# A nanobody against a rhodanese-like protein

The target is a rhodanese-like domain-containing protein from Niabella.

Target sequence: MTALGIEAFSQFAEQGLTIIDIRSTELLKQGFIKGSISLGSPAIFGAQIGTLSGFSLSSGFSPVLLVGDAVQDFEPFLQQLPNGSNNWVKGYLEGGFNAWEKAGGAVDLIIDVEVDELIMDIPFDENLVIMDIRPAVNFGNGHLKDAVSLPLAQINDPLRISAIEENDNLYIVGENDDAAFLAATILKKQDIHNLRVVLGGWEVIQSEKKAQIVKEPGMLN

Starting nanobody, numbered sequentially like the target: QVQLQESGGGLVQAGGSLRLSCAASGITLSDYNAAWYRQTPGKQRERIAIIYVDGDIDYVDSVKGRFTISRDDAKNTMYLQMNSLIPEDTAVYYCNLAAPILLPGTEFWGRGTQVTVSS

Folding the sequences together gives this model.
Amino acid sequence: MTALGIEAFSQFAEQGLTIIDIRSTELLKQGFIKGSISLGSPAIFGAQIGTLSGFSLSSGFSPVLLVGDAVQDFEPFLQQLPNGSNNWVKGYLEGGFNAWEKAGGAVDLIIDVEVDELIMDIPFDENLVIMDIRPAVNFGNGHLKDAVSLPLAQINDPLRISAIEENDNLYIVGENDDAAFLAATILKKQDIHNLRVVLGGWEVIQSEKKAQIVKEPGMLN
Amino acid sequence: QVQLQESGGGLVQAGGSLRLSCAASGITLSDYNAAWYRQTPGKQRERIAIIYVDGDIDYVDSVKGRFTISRDDAKNTMYLQMNSLIPEDTAVYYCNLAAPILLPGTEFWGRGTQVTVSS
Repeated sequence: MTALGIEAFSQFAEQGLTIIDIRSTELLKQGFIKGSISLGSPAIFGAQIGTLSGFSLSSGFSPVLLVGDAVQDFEPFLQQLPNGSNNWVKGYLEGGFNAWEKAGGAVDLIIDVEVDELIMDIPFDENLVIMDIRPAVNFGNGHLKDAVSLPLAQINDPLRISAIEENDNLYIVGENDDAAFLAATILKKQDIHNLRVVLGGWEVIQSEKKAQIVKEPGMLN
Repeated sequence: QVQLQESGGGLVQAGGSLRLSCAASGITLSDYNAAWYRQTPGKQRERIAIIYVDGDIDYVDSVKGRFTISRDDAKNTMYLQMNSLIPEDTAVYYCNLAAPILLPGTEFWGRGTQVTVSS
């Protein structure tokens, strides 16, 4: 896998290659390359990279760029790739995210909140929108009262994105943090910036005593 | 090479039915959000049905209950069953595949098939 200096990395990004940030969500929270997409664990990388690289290969679309930390171990991520897919990755940024920062590259941030902060804000924020990015089946089996379903598989749909209002204060609820930060980086790349990730996701929400959880009408028990 | 081919269009009497097909080659249809659009002369192309990569389905209000989108993964083909057709359904119908996660530029269109509904 090719190490790219900052100039070559930046040139490929300007040509339209997607930057995939494989750092943990804990590091991503401290800043990430503007426009990059979070795949912050081997599990979510394996689940999502095939779609990205498969589209690139099938359509003639270019492979992806990776960014890690300065001493990134890439092996757990590369093990998620199928046989014969070694051309899905163009290369990685030498020196990782630190090299980007030292070069003065554009950095973005995602605000996160705890579940109890979300619950406390609900009655006092008229523009609060709970956006649940879990699969529609999981949403139907239980979700926070008044939450809006926007599954991760639908999050890049322009018609769904156009329904997000300028005043909406979005709170992203995923199955876990990896999924929520992936969704959040996709939204930010589409210029949706007024959003927060709810840490701990659905599992933590289920155990929160003050959470109002409902089922869709007509769902079987 | 990626190619999308629509078929099944034609002339039909009001109240009748048609089944459109979109066969995909050079690409695995089930990896994409798959949609039907239609366009009447002088109007912008409108999306009327979509099946997302997760299997969820949505329709525009004007076709709900009359049209059904479906997919056959073994044949790499998407369908649009159109029932209770009205003259207002007269249009060129296009199939579309769009990447579920990636940005614009990873989108494919068919050439279109004419549907004409006579009164």

All structures and binding effects here are computed, not measured.

## Step 1: L102P and L103S

Following L102P and L103S, the binder is predicted to bind about as strongly as before. In CDR3, proline trades the leucine's contact with target L52 for N156, I186 and K189, while serine reaches the L52 backbone. The pose shifts and binder I101 loses its hydrogen bond to target N156, so gains and losses may cancel. The starting design stays.

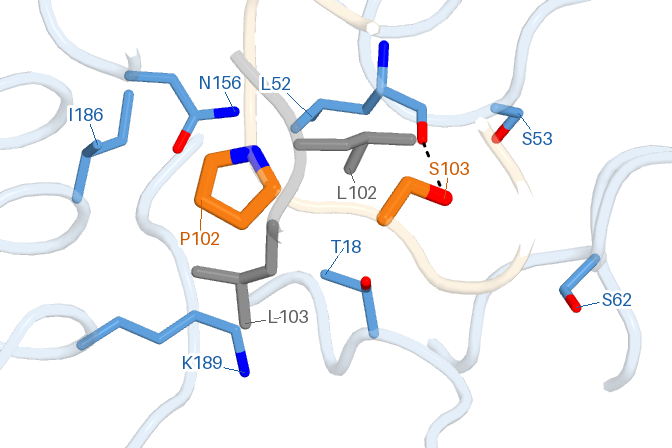
L102P and L103S near target L52, N156, I186 and K189, with old side chains gray, new ones orange and target residues blue. Throughout, dashed lines are the polar contacts of just the one model drawn; a bond that most other predictions lack is treated as absent in the text.

## Step 2: A98F and A99G

What A98F and A99G do is boost predicted binding. Alanine 98 in CDR3 makes no steady contact, whereas phenylalanine lies against target N156, D157 and P158 in a shifted pose. Position 99 only grazes N156 either way. The ring plausibly fills empty space, although neither substitution is tested separately. Both are carried forward.

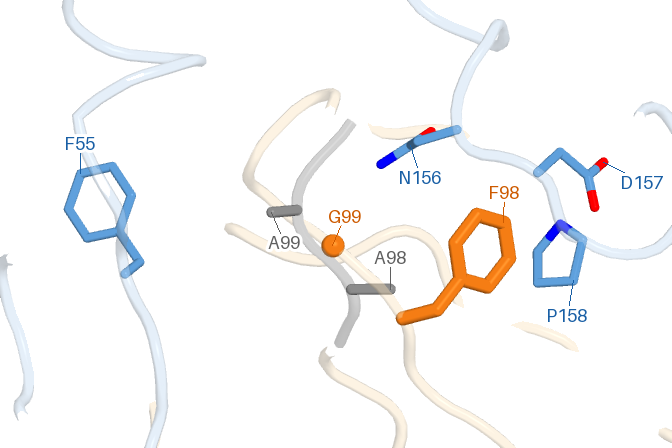
A98F and A99G with target F55, N156, D157 and P158.

## Step 3: Y52N

The Y52N variant is expected to bind far less tightly than the best design so far. This CDR2 tyrosine rests on target Q154 and D157 and hydrogen-bonds to D157. Asparagine yields no reliable pose, perhaps because it lacks the ring's reach and surface. Tyrosine stays.

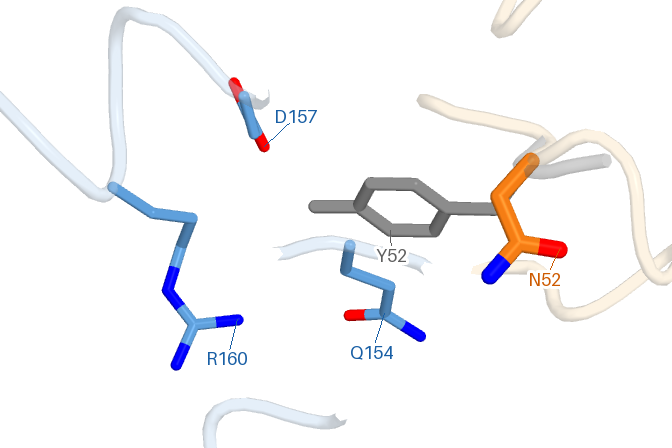
Y52N laid onto the earlier pose, with target Q154, D157 and R160.

## Step 4: I27D, Y32M, F98M and L102G

Under I27D, Y32M, F98M and L102G, predicted affinity falls steeply. The binder moves, and its CDR1 touches target L57 through D27 but makes no steady contact through M32. Methionine 98 only brushes target N156 and P158, and glycine 102 gives up target L52. Lost CDR3 packing is a likely contributor, and the set is discarded.

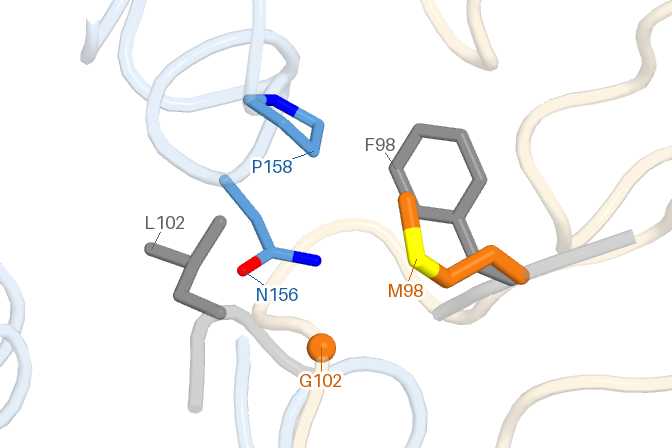
L102G and F98M near target N156 and P158, with the old binder laid onto the new pose.

## Step 5: Y32D, P100V, L103A and F108Q

If Y32D, P100V, L103A and F108Q are made, binding is predicted to be much poorer. Beforehand, binder P100 touches target F55, L103 touches T18 and L52, and F108 touches L57. Afterwards no dependable pose emerges, so the loss cannot be traced to one position. None is kept.

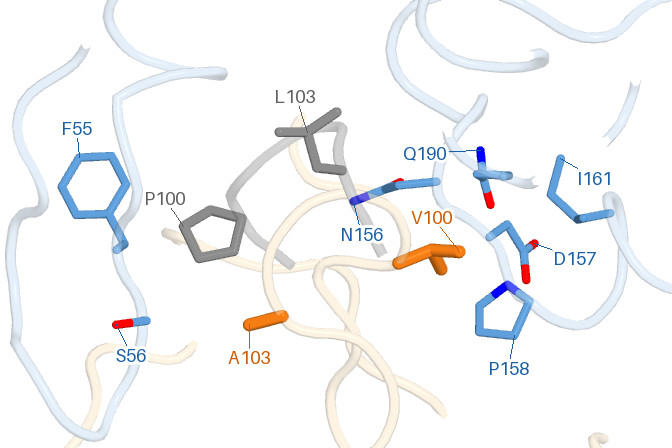
P100V and L103A laid onto the earlier pose, with target F55, S56, N156 and P158.

## Step 6: I101V

I101V has little effect on computed binding. Isoleucine only skims target N156, while the smaller valine, in a shifted pose, meets L52, N156 and I186 and forms a backbone hydrogen bond with L52. The contacts do not explain why this brings no gain. The step 2 design stays.

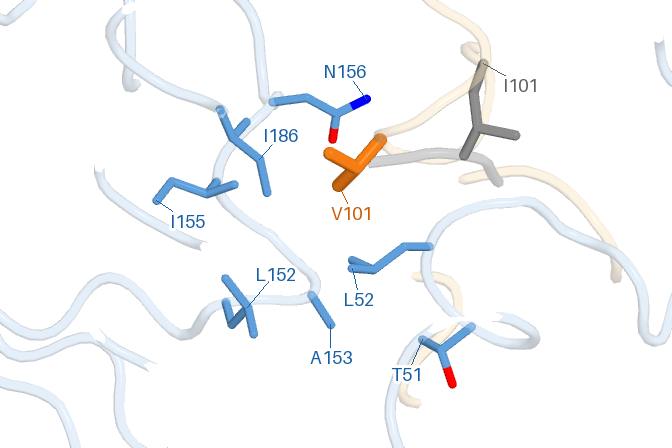
I101V with target L52, N156 and I186.

## Step 7: Y52N and F98G

Following Y52N and F98G, the binder is predicted to bind far more weakly. Both rings bordering target D157 are gone, and the complex cannot be modelled with confidence. Y52N alone does as much, so this says little about glycine 98. Both are dropped.

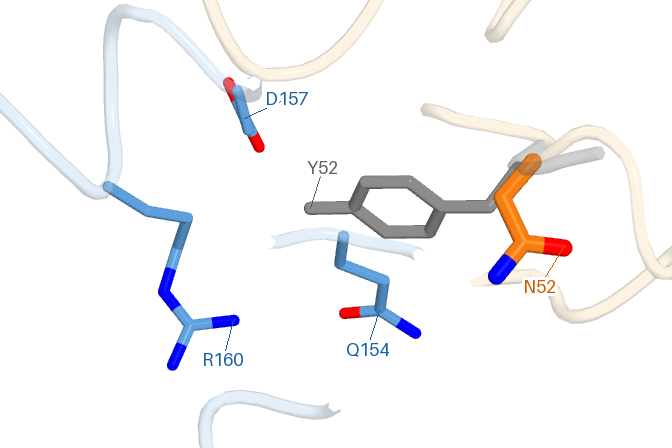
Y52N laid onto the earlier pose, beside target Q154, D157 and R160.

## Step 8: P100W

What P100W does is reduce predicted binding. The CDR3 proline sits against target F55, whereas tryptophan meets T51 and A153 in an altered pose. Proline restricts the backbone and may hold the loop in a shape that the bulky indole disturbs. It is retained.

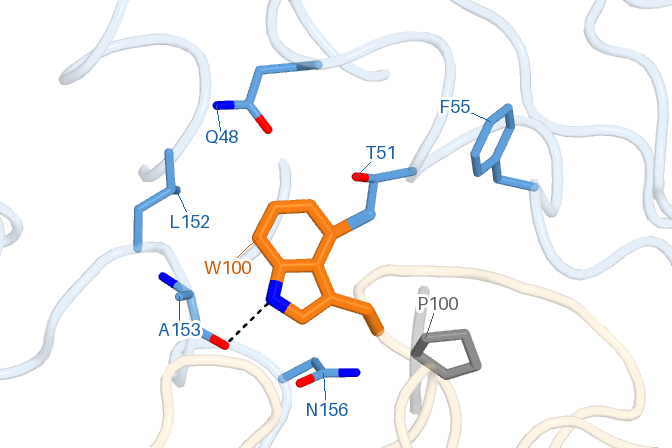
P100W with target T51, F55 and A153.

## Step 9: I50L, Y52F, F98V and F108Y

The variant with I50L, Y52F, F98V and F108Y is expected to bind much less tightly than the best design so far. Binder position 50 stays marginal. Phenylalanine 52 still covers target Q154 and D157 but has no hydroxyl to bond with D157. As the pose shifts, valine 98 loses target D157 and P158, and tyrosine 108 loses L57. Any of these losses could contribute, and the set is dropped.

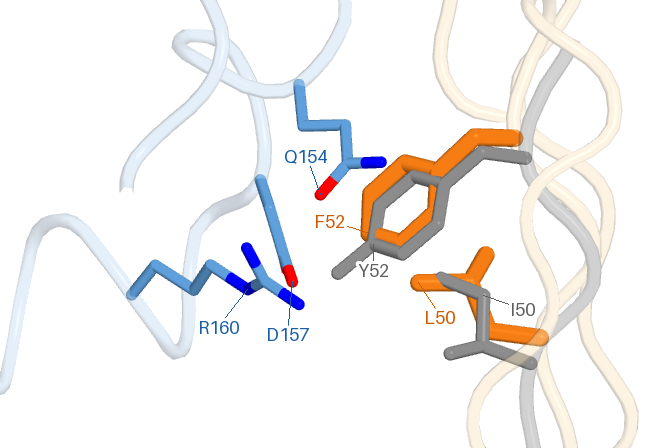
Y52F and I50L with target Q154, D157 and R160.

## Step 10: Y32F, D56Y, I101V and T106M

Under Y32F, D56Y, I101V and T106M, predicted affinity rises sharply. Binder F32 settles on target G54 and F55, and M106 also reaches F55, where threonine made no steady contact. Binder V101 nestles against target L152 and L182, its backbone bonded to N156. In CDR1, T28 and D31 gain hydrogen bonds to target G54 and S53, while Y56 in CDR2 gives up the aspartate's bond to Q154.

Better burial of nonpolar surface probably helps. Since I101V alone changes little, the gain appears to need at least one companion substitution. All four are carried forward.

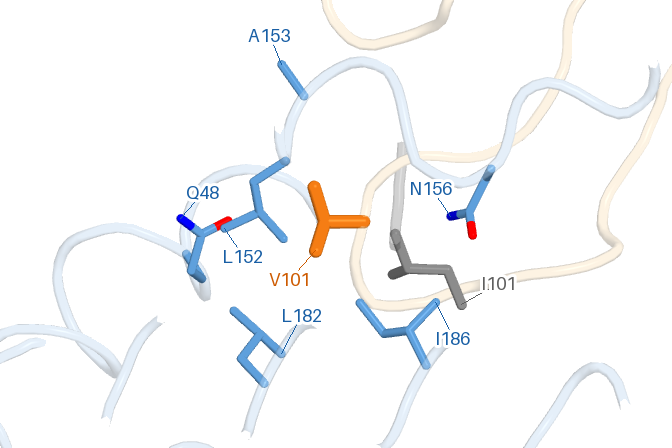
I101V near target L152, N156 and L182, with the old binder laid onto the new pose.

## Step 11: T28R and L102K

If T28R and L102K are made, binding is predicted to be far poorer. Binder T28 lies against target G54, and L102 sits among target L39, Q48, I49 and L52. The variant has no trustworthy pose. Burying lysine's charge in that largely nonpolar pocket would be costly, though the arginine may also matter. Neither is kept.

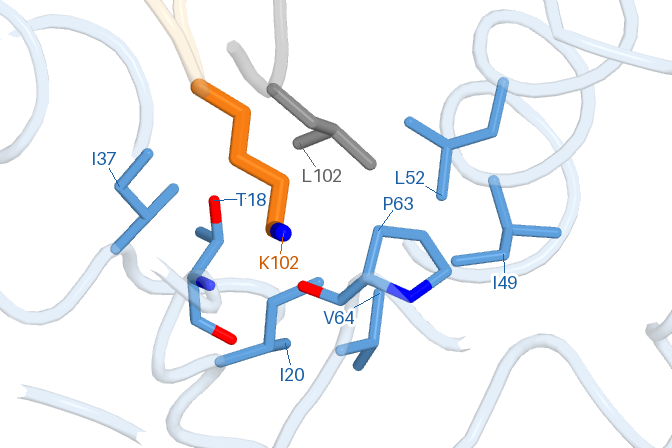
L102K laid onto the earlier pose, with target T18, I20, I49 and L52.

## Step 12: L103N

L103N weakens computed binding. Leucine covers target L52 and F55, whereas asparagine hydrogen-bonds to the backbone of S53 and S62. The pose changes, and binder I27 and T28 lose their hold on target F55 and G54. Serine is tolerated alongside L102P in step 1, where this leucine has no steady contact, so its nonpolar bulk seems to matter once it is engaged. Leucine stays.

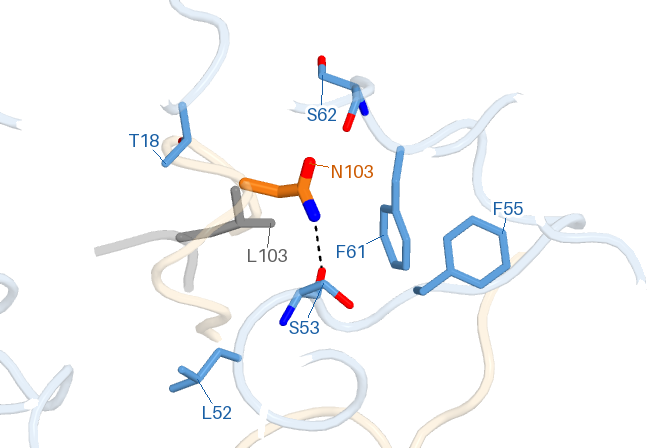
L103N with target L52, S53, F55 and S62.

## Step 13: D31F

Following D31F, the binder is predicted to bind more strongly. The CDR1 aspartate hydrogen-bonds to target S53 and the G54 backbone. Phenylalanine forfeits those bonds but spreads across T51, S53 and G54. These small residues probably offer a flat surface that suits a ring, which also avoids the cost of stripping water from a charge. D31F is carried forward.

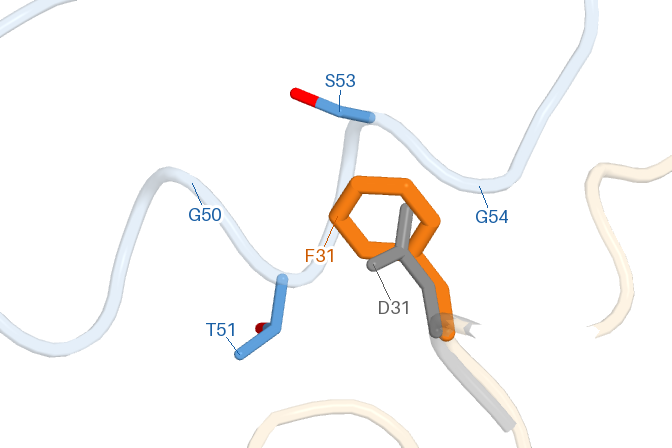
D31F with target G50, T51, S53 and G54.

## Step 14: F31M and Y52I

What F31M and Y52I do is greatly reduce predicted binding. The binder loses its rings over target T51, S53 and G54 and over Q154 and D157, and no convincing pose remains. Nonpolar character is apparently not enough at one or both positions. The pair is discarded.

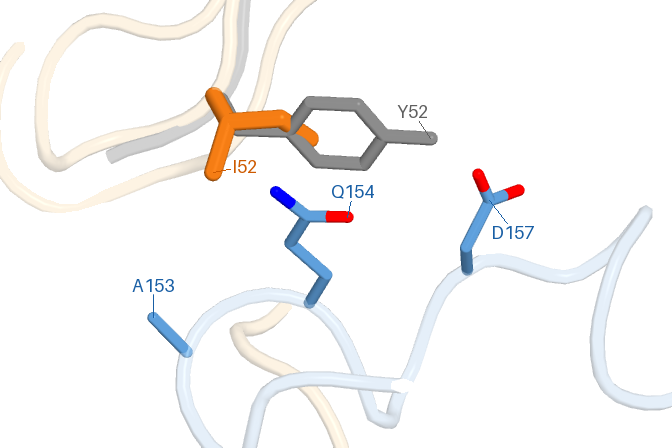
Y52I laid onto the earlier pose, with target A153, Q154 and D157.

## Step 15: F31D, F98K, V101I and P104G

The variant with F31D, F98K, V101I and P104G is expected to bind far less tightly than the best design so far. In a shifted pose, binder D31 hardly reaches the target, K98 keeps only target P158, and I101 exchanges L152 and L182 for I186. Glycine 104 loses all of the proline's packing on target I37, I186, K189 and Q190. The damage is probably shared, and none is kept.

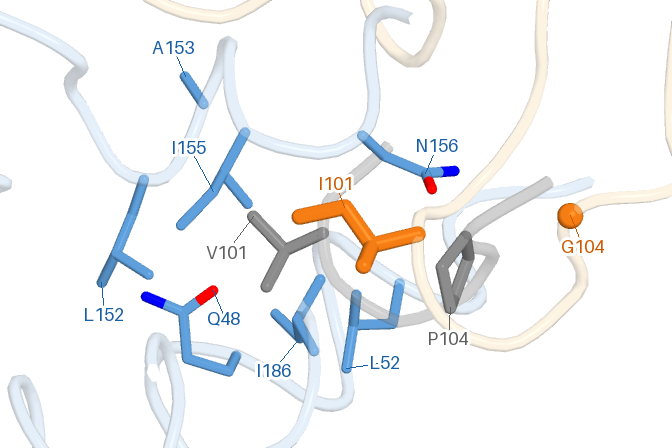
V101I and P104G with target L152, N156 and I186.

## Step 16: F31V, Y52G, D54P and F98L

Under F31V, Y52G, D54P and F98L, predicted affinity drops heavily. Three contacting rings disappear, along with binder D54, which touches target A153 and hydrogen-bonds to Q154. With no credible pose, their effects cannot be separated. The set is dropped.

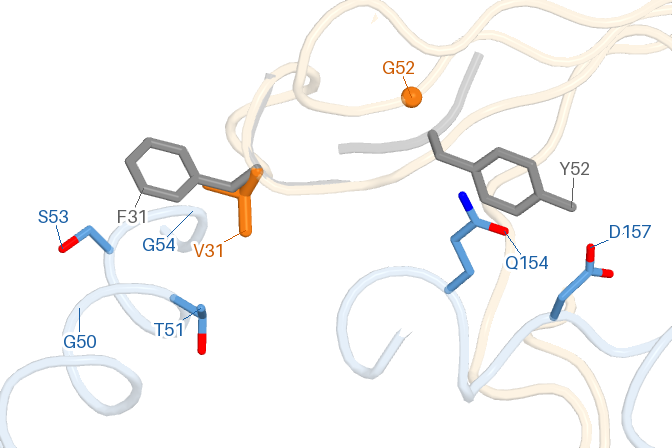
F31V and Y52G laid onto the earlier pose, with target T51, S53, G54, Q154 and D157.

## Step 17: I27H, T28N, F32Y and Y56K

If I27H, T28N, F32Y and Y56K are made, binding is predicted to be poorer. Binder H27 bonds to the target G54 backbone, but N28 and Y32 lose contact with G54, and F31 slips off T51 and S53. Position 56 remains peripheral. The more polar CDR1 seems to fit less closely, and the step 13 design stays.

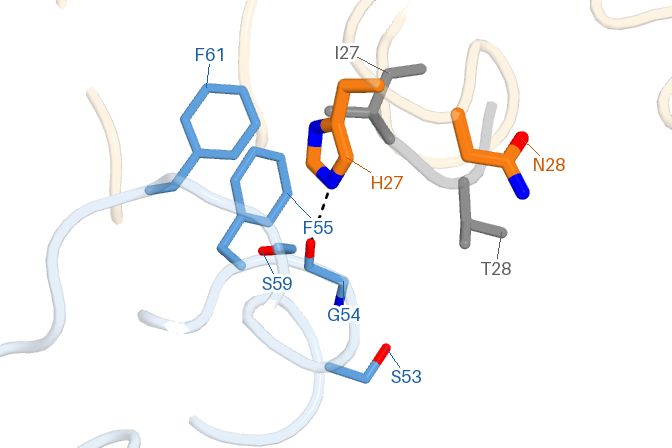
I27H and T28N with target S53, G54 and F55.

## Step 18: F31D, I57T, F98Q and L102I

Together, F31D, I57T, F98Q and L102I markedly weaken computed binding. Binder D31 makes no steady contact, and T28 and F32 leave target G54. Glutamine 98 only grazes target N156 and P158, while isoleucine 102 retains just L52 from the leucine's pocket. Position 57 stays clear of the target. Thinner packing in both CDR1 and CDR3 probably explains the loss, and the set is discarded.

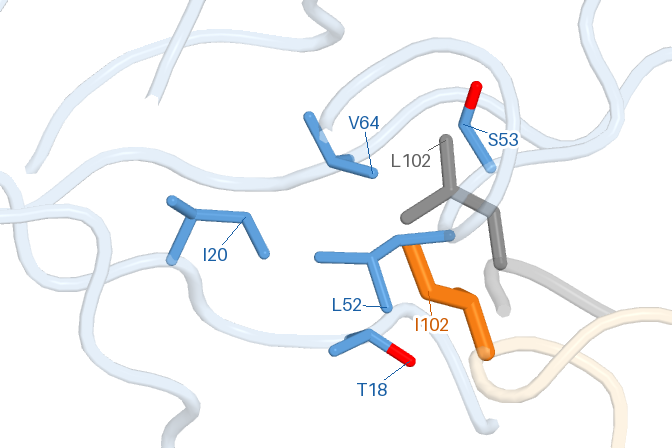
L102I near target T18, I20 and L52, with the old binder laid onto the new pose.

## The final design

The best design is that of step 13, carrying D31F, Y32F, D56Y, A98F, A99G, I101V and T106M. Its interface is confidently modelled, and it is predicted to bind far better than the starting nanobody.

Final sequence: QVQLQESGGGLVQAGGSLRLSCAASGITLSFFNAAWYRQTPGKQRERIAIIYVDGYIDYVDSVKGRFTISRDDAKNTMYLQMNSLIPEDTAVYYCNLFGPVLLPGMEFWGRGTQVTVSS

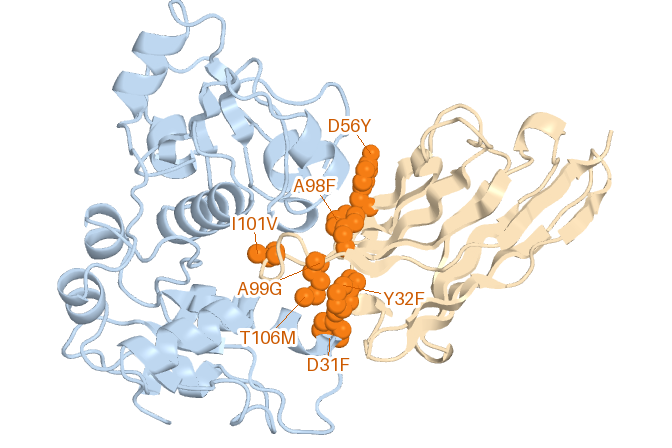
The final complex, with the target pale blue, the binder pale orange and side chains that differ from the start as orange spheres.

## What this target wants from a binder

Around target Q154 to P158, the predictions favor aromatic rings at binder positions 52 and 98. Tyrosine 52 combines packing with a hydrogen bond to D157, and every variant replacing it or F98 fares much worse, although F98 is never removed alone. Binder R47 adds a salt bridge to D157, and D54 a hydrogen bond to Q154.

Over target T51 to F55, the predictions favor a largely nonpolar cover: phenylalanine at binder position 31, supported by I27, F32, L103 and M106, with the T28 backbone bonded to target G54. In CDR3, they favor a compact G99, P100 and V101 whose backbone bonds to target N156, followed by L102 in the pocket by target I49 and L52, and P104 against I186.

The predictions argue against shortening residue 52, putting tryptophan at 100, and trading established packing at 31 or 103 for polar side chains, even ones that form hydrogen bonds.